Changing a nanobody against a polyhydroxyalkanoic acid system protein

The target was a polyhydroxyalkanoic acid system family protein from an uncultured Desulfobacter species.

Target sequence: MADIDINKSHNLKISEARTRLEKMAGDLQARYGIKSAWTGNTATLSGTGLKKGRVELSDTAINVQITLGFLAKAMKGKVQEQVNMALDHALS

Starting nanobody, numbered sequentially along the chain: QVQLVESGGGLVQAGGSLRLSCAASGFTFDDIVMGWYRQAPGKEREFVAAIAWSSGTTYYADSVKGRFTISRDNAKNTVYLQMNSLKPEDTAVYYCAVILFLGAFGLREKYYWGQGTQVTVSS

A model of the two together, with the target as the first chain:
């Protein structure tokens, strides 16, 4: 069971949504060291404090599932808030 | 200046109890976890118990579940570890820790350590 499971609708072409998410992922890597590895429209996320992370992009939505490291679970609320804000910014 | 002051260690017979205290100062108490680690001679420091400061959520190593209880007193910026049913393998230096979660996502961990307090459990 993931600690965080966010689903956001989008009305972009999937290619444009993918481009925006890759740009966001590059910014997050540069600033915070969060890595992403894309295969098609799915990405895996890794970094300090993350046990597991997955992004799934479809024609209509983005789903983000994150499992946090043991003590990092204390930051679940902050992580969820920041992921929501980053997605909202990227899709606007 | 971040400061951690542990107390409550000592010598106790197997089956006995001890209560450790750790008073913290120099912190802004938002996104932190306070807790205890221990290190026996010749071993690596290992996690014992922690409490998330804001939510009160507790975390325990499997080896101490059911025997140890962590609690906090927000007014005194103090965390407590009640250690019951002590065993010789609990013998170690116990270190108080404060863990800050930094960065926009709160996932960059920074540890601050106390000086340690010796717990010795005789058979």
């Amino acid at each position: 069971m993931a600690d965080i499971d966010i689903n956001k609708s989008h009305n972009l072409k999937i290619s444009e949504a993918r481009t925006r998410l890759e740009k966001m992922a590059g910014d997050l890597q540069a600033r915070y060291g969060i890595k992403s590895a894309w295969t098609g429209n799915t990405a895996t996320l890794s970094g300090t404090g993350l046990k597991k992370g997955r992004v799934e992009l479809s024609d209509t939505a983005i789903n983000v599932q994150i499992t946090l490291g043991f003590l990092a679970k204390a930051m679940k609320g902050k992580v969820q808030e920041q992921v929501n804000m980053a997605l909202d910014h990227a899709l606007s | 200046q971040v400061q951690l002051v542990e107390s409550g260690g000592g010598l106790v017979q197997a089956g006995g109890s001890l209560r450790l205290s750790c008073a913290a100062s120099g912190f802004t108490f938002d996104d932190i976890v306070m807790g205890w680690y221990r290190q026996a001679p010749g071993k690596e420091r290992e996690f014992v118990a922690a409490i998330a400061w804001s939510s009160g959520t507790t975390y325990y190593a499997d080896s101490v579940k059911g025997r140890f209880t962590i609690s906090r007193d927000n007014a005194k910026n103090t965390v407590y570890l009640q250690m019951n049913s002590l065993k010789p393998e609990d013998t170690a230096v116990y270190y108080c820790a404060v863990i800050l979660f930094l960065g926009a996502f709160g996932l960059r961990e920074k540890y601050y350590w106390g000086q340690g307090t010796q717990v010795t459990v005789s058979s």

All structures and outcomes here were computed predictions, untested by experiment.

The first step changed the binder's phenylalanine 101 to methionine, phenylalanine 105 to leucine and leucine 107 to serine. Grafting these onto the starting design, the initial template, loosened its predicted grip. The binder sat differently. Leu105 lost phenylalanine's contacts with target Leu28, Tyr32, Ile34, Gln82 and Val83, and Ser107 lost leucine's with target Gly49, Leu50 and Val79. Position 101 kept target Ala72 but traded Leu71 and Met75 for Gly49. Reduced nonpolar contact probably contributed.

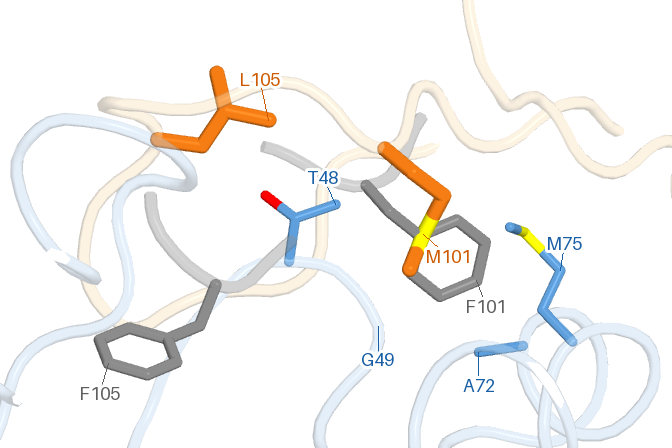
Binder phenylalanine 105 to leucine and phenylalanine 101 to methionine, with old side chains (gray) overlaid on the new (orange) near target Gly49, Ala72 and Met75 (blue). Dashes in these pictures mark polar contacts in a single prediction; only those that persist from model to model count as bonds in the text.

Changing alanine 104 to serine, glycine 106 to valine and tyrosine 111 to phenylalanine destabilized the modelled complex. The variant could not be placed reliably. Ala104 had rested against target Tyr32, while the other two only grazed the target. Glycine may have allowed a loop shape that other residues resist.

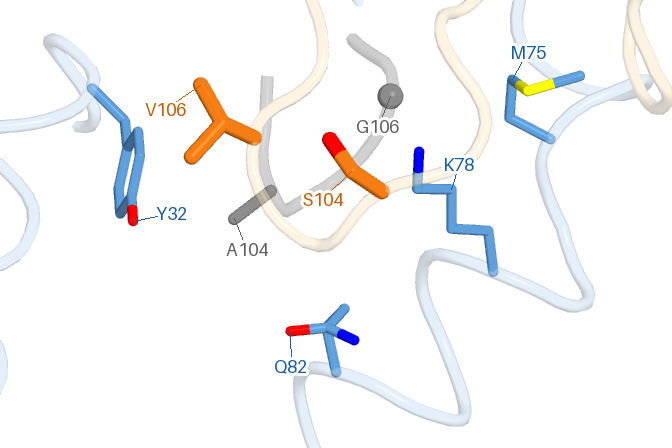
Binder glycine 106 to valine and alanine 104 to serine, overlaid on the earlier pose near target Tyr32, Met75 and Lys78.

Next came aspartate 31 to asparagine, phenylalanine 101 to leucine and leucine 107 to valine, which greatly weakened the predicted interaction. No dependable arrangement emerged. Neutral asparagine could not keep Asp31's salt bridge to target Lys78, and both nonpolar side chains shrank, so either effect could have mattered.

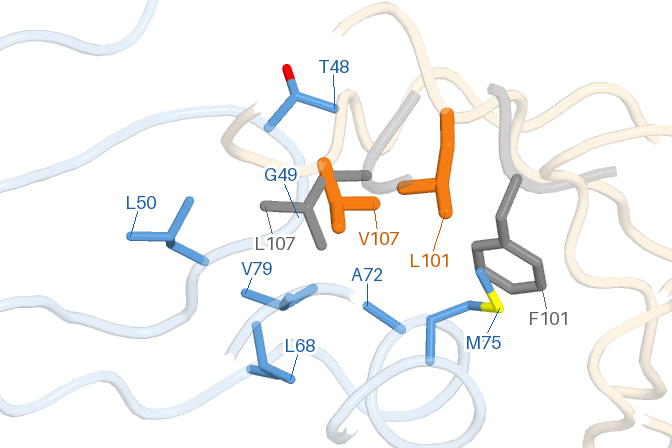
Binder leucine 107 to valine and phenylalanine 101 to leucine, near target Leu50, Met75 and Val79.

For alanine 52 to methionine, tyrosine 59 to lysine, phenylalanine 101 to arginine and alanine 104 to threonine, the outcome was a large loss in predicted engagement. The new contacts were uncertain. Both replaced rings had lain against target Leu71, a nonpolar neighbor probably ill suited to positive charges.

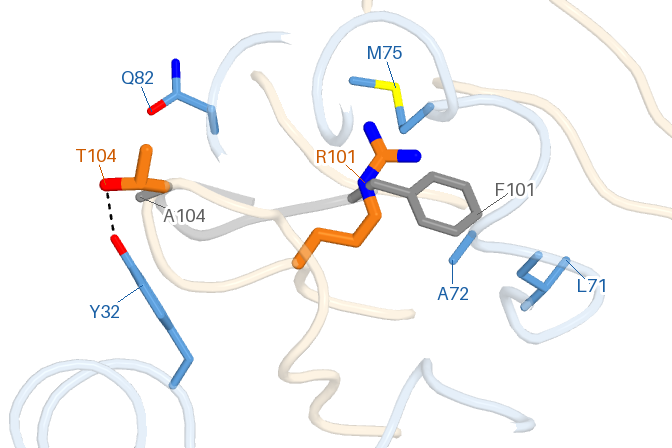
Binder phenylalanine 101 to arginine and alanine 104 to threonine, near target Tyr32, Leu71 and Met75.

Taken together, aspartate 31 to asparagine, tyrosine 59 to glycine and phenylalanine 105 to leucine strongly disfavored predicted binding. The binder's position was unresolved. The changes removed the charge paired with target Lys78, a ring against target Phe70 and Leu71, and the ring beside target Leu28 and Tyr32, at costs that could not be separated.

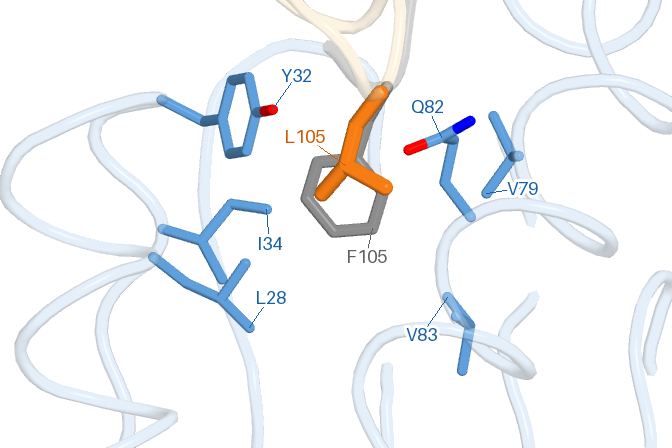
Binder phenylalanine 105 to leucine, near target Leu28, Tyr32 and Ile34.

Given aspartate 31 to glutamine and phenylalanine 105 to alanine, the variant was expected to bind far less well than the template. It had no trustworthy placement. Glutamine lacked the charge for target Lys78, and alanine's methyl group presumably could not fill the space Phe105 had occupied.

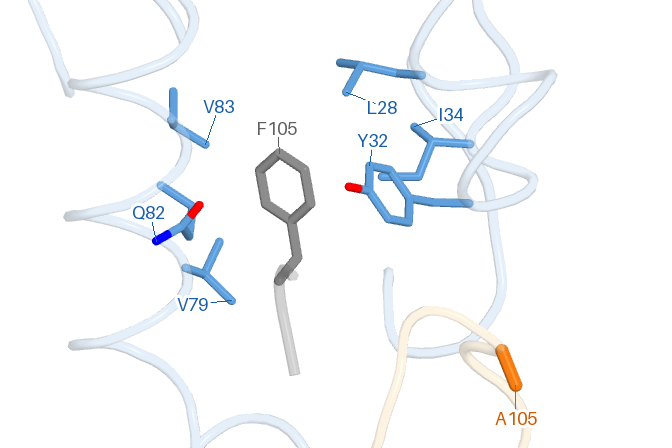
Binder phenylalanine 105 to alanine, overlaid on the earlier pose near target Leu28, Tyr32 and Val83.

Grafting phenylalanine 101 to valine and glutamate 109 to tryptophan onto the template greatly loosened its predicted grip. The binding geometry was unclear. Valine may have been too short to span target Leu71, Ala72 and Met75, while tryptophan added bulk where Glu109 had only brushed target Ala72.

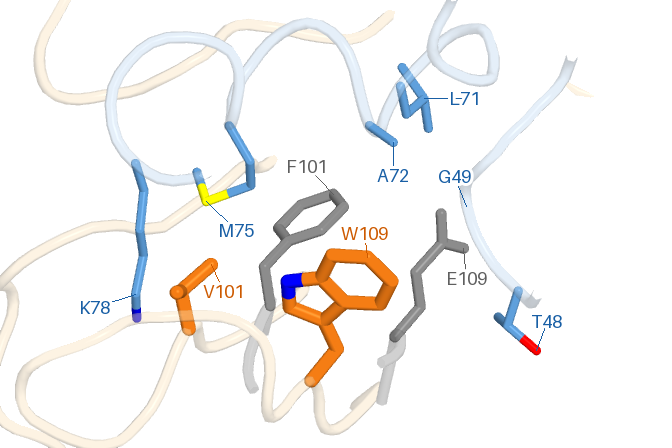
Binder glutamate 109 to tryptophan and phenylalanine 101 to valine, overlaid on the earlier pose near target Leu71, Ala72 and Met75.

Changing alanine 50 to glycine, phenylalanine 101 to tyrosine, alanine 104 to aspartate and glycine 106 to serine severely destabilized the modelled complex. No reliable contacts could be read. A hydroxyl beside target Leu71 and Met75, or a charge against target Tyr32, may have been costly to shield from water.

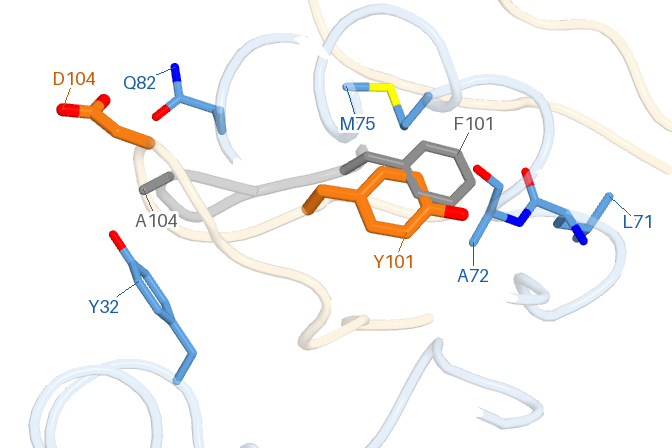
Binder phenylalanine 101 to tyrosine and alanine 104 to aspartate, near target Tyr32, Leu71 and Met75.

The next step combined aspartate 31 to methionine, phenylalanine 105 to valine, leucine 107 to threonine and glutamate 109 to phenylalanine, and it sharply weakened the predicted interaction. Placement was again doubtful. The partner for target Lys78 was gone, and smaller side chains at 105 and 107 probably covered their nonpolar patches poorly.

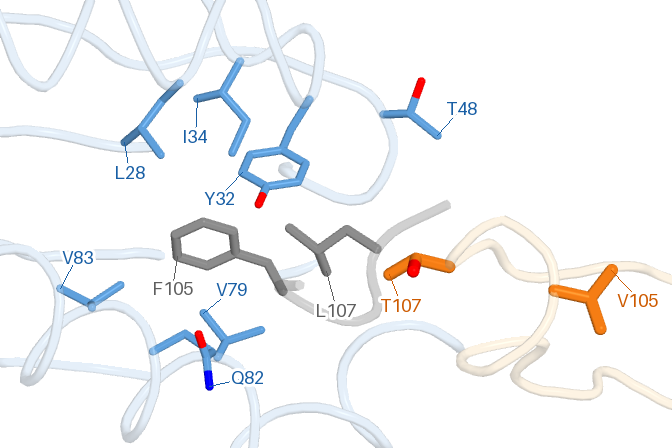
Binder leucine 107 to threonine and phenylalanine 105 to valine, overlaid on the earlier pose near target Leu28, Ile34 and Val79.

For aspartate 31 to tyrosine, tyrosine 59 to tryptophan, leucine 107 to glutamate and glutamate 109 to phenylalanine, the outcome was a loss in predicted engagement. The fit could not be established. Possible causes included the missing salt bridge and a charge where Leu107 had met target Leu50 and Val79.

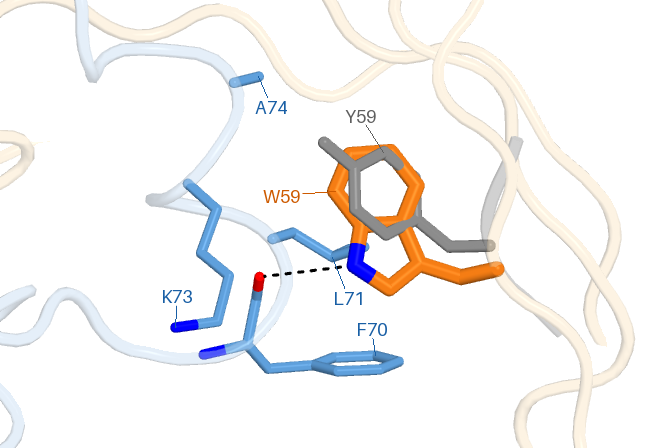
Binder tyrosine 59 to tryptophan, near target Phe70, Leu71, Lys73 and Ala74.

Taken together, aspartate 31 to glutamate, tyrosine 59 to phenylalanine and alanine 104 to histidine favored predicted binding, and this variant replaced the starting design as the template. Glu31 preserved the contact with target Met75 and the salt bridge to Lys78. Phe59, a ring without the hydroxyl, kept target Phe70 and Leu71 and added Ala74. His104 retained target Tyr32 and reached Gln82, forming a hydrogen bond that alanine's side chain could not offer. The gain plausibly came from extending contacts while keeping the old ones, though no change was isolated.

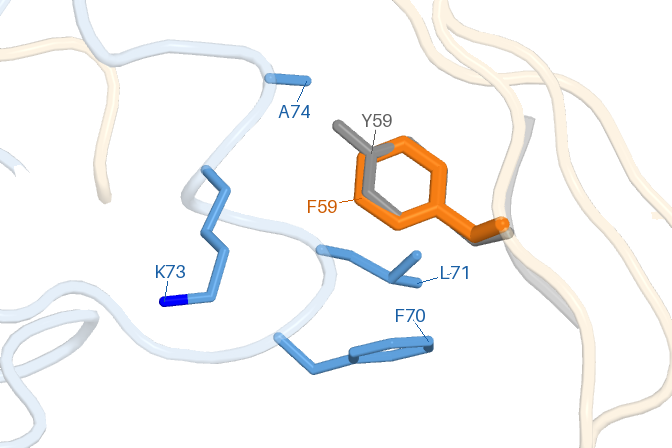
Binder tyrosine 59 to phenylalanine, near target Phe70, Leu71, Lys73 and Ala74.

Given phenylalanine 29 to serine and valine 33 to leucine, the variant was expected to surpass the template in binding, and both changes were carried forward. Val33 had only skimmed target Ala74, whereas the longer Leu33 settled against Leu71 and Ala74. Binder Phe101 meanwhile exchanged target Leu71 and Ala72 for Ala74. Position 29 made no lasting contact in either form, so leucine's reach was the likelier explanation, although an indirect effect of serine remained possible.

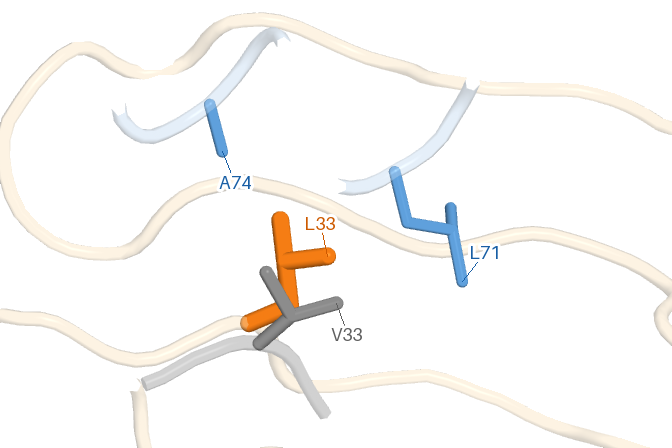
Binder valine 33 to leucine, near target Leu71 and Ala74.

Grafting methionine 34 to arginine, arginine 108 to isoleucine, glutamate 109 to glutamine and tyrosine 111 to arginine onto the template improved its predicted grip, giving a new template. Ile108 lightly touched target Thr48, Gln109 stayed at the edge of target Leu71 and Ala72, and neither new arginine held a consistent contact. Binder Phe101 regained target Leu71, but otherwise the contacts explained little.

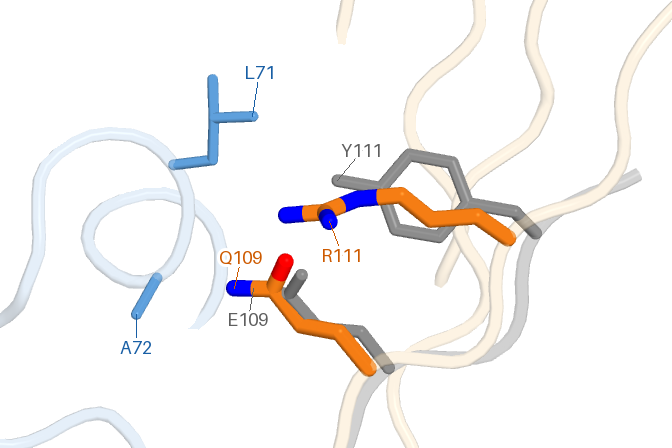
Binder glutamate 109 to glutamine and tyrosine 111 to arginine, near target Leu71 and Ala72.

Changing isoleucine 99 to methionine, glycine 106 to serine and isoleucine 108 to arginine severely destabilized the modelled complex. Arg108 pressed more closely on target Thr48, and binder Phe101, Phe105 and Leu107 gained target Ala72, Val83 and Met75, respectively. However, Phe101 lost target Leu71 and Ala74, and binder His104 lost target Tyr32, which Ser106 now brushed. The loop may have rearranged unfavorably despite its new contacts.

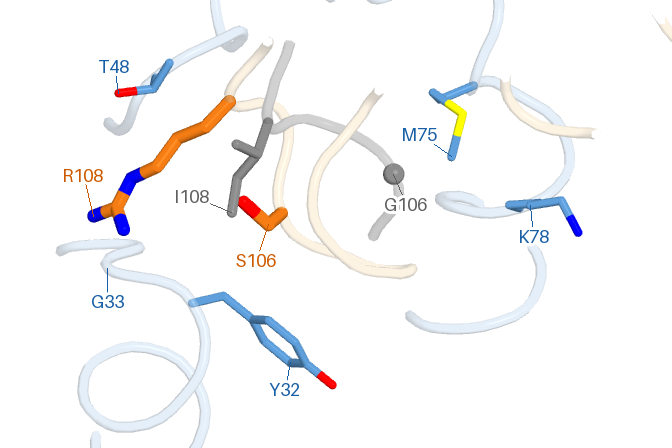
Binder isoleucine 108 to arginine and glycine 106 to serine, near target Tyr32, Thr48 and Met75.

Next came glutamate 31 to methionine, isoleucine 99 to leucine, phenylalanine 105 to tyrosine and glycine 106 to aspartate, which greatly weakened the predicted interaction. No convincing arrangement was found. Besides removing the acid paired with target Lys78 and the flexible glycine, this step added a hydroxyl that may have suited target Leu28, Ile34 and Val79 poorly.

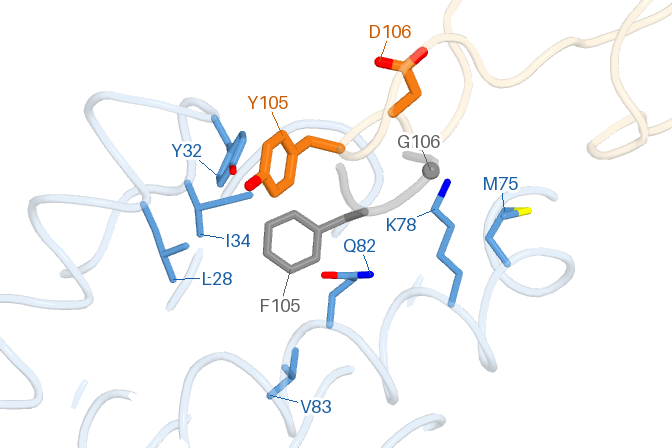
Binder phenylalanine 105 to tyrosine and glycine 106 to aspartate, overlaid on the earlier pose near target Leu28, Tyr32 and Lys78.

For phenylalanine 101 to tyrosine, phenylalanine 105 to histidine and glycine 106 to lysine, the outcome was a large loss in predicted engagement. The binder's placement was uncertain. Both phenylalanines had occupied largely nonpolar sites, where more polar rings may have fitted badly, though lysine could also have disturbed the loop.

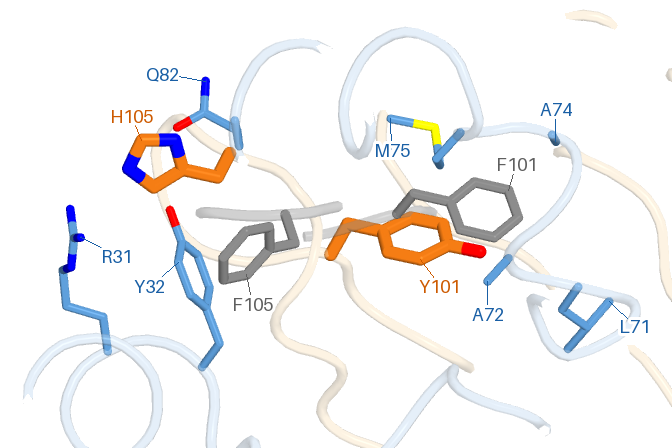
Binder phenylalanine 105 to histidine and phenylalanine 101 to tyrosine, near target Tyr32, Leu71 and Met75.

Taken together, leucine 33 to valine, phenylalanine 59 to tyrosine, glycine 106 to serine and glutamine 109 to phenylalanine strongly disfavored predicted binding. The interface was unresolved. Leu33 had lain against target Leu71 and Ala74, and Phe59 against those plus Phe70 and Lys73. Valine and tyrosine had been compatible with the starting interface, so Ser106 or Phe109 probably contributed too.

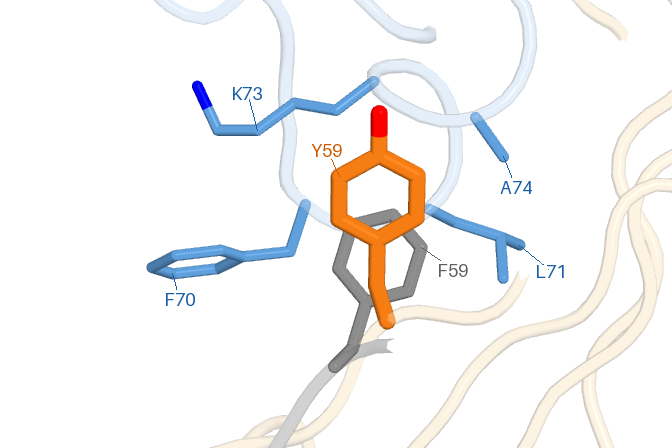
Binder phenylalanine 59 to tyrosine, near target Phe70, Leu71, Lys73 and Ala74.

The best design came from the thirteenth step and was predicted to bind far better than the start, with a confidently modelled interface. It carried Ser29, Glu31, Leu33, Arg34, Phe59, His104, Ile108, Gln109 and Arg111.

Final sequence: QVQLVESGGGLVQAGGSLRLSCAASGFTSDEILRGWYRQAPGKEREFVAAIAWSSGTTFYADSVKGRFTISRDNAKNTVYLQMNSLKPEDTAVYYCAVILFLGHFGLIQKRYWGQGTQVTVSS

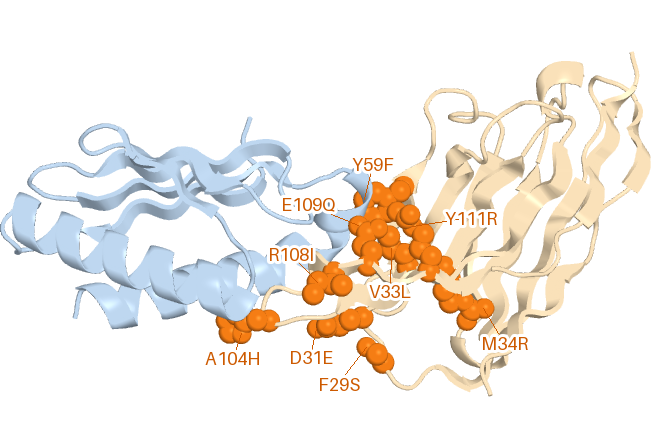
The final complex, with the target pale blue, the binder pale orange and side chains that differ from the start as orange spheres.

The predictions favored nonpolar coverage of the target's helical stretch from Phe70 to Met75, supplied by binder Leu33, Phe59, Phe101 and the never-varied framework residue Phe47. They also favored binder Phe105 among target Leu28, Tyr32, Ile34 and Val79, and binder Leu107 against target Gly49, Leu50 and Val79. The preferred polar partners were an acid at binder position 31 for target Lys78 and histidine at 104 for target Gln82.

The changes to avoid, by these predictions, were smaller or more polar side chains at binder positions 101, 105 and 107, loss of the charge at 31 or the ring at 59, and replacement of Gly106. Because every step combined changes, each of these preferences remained an inference.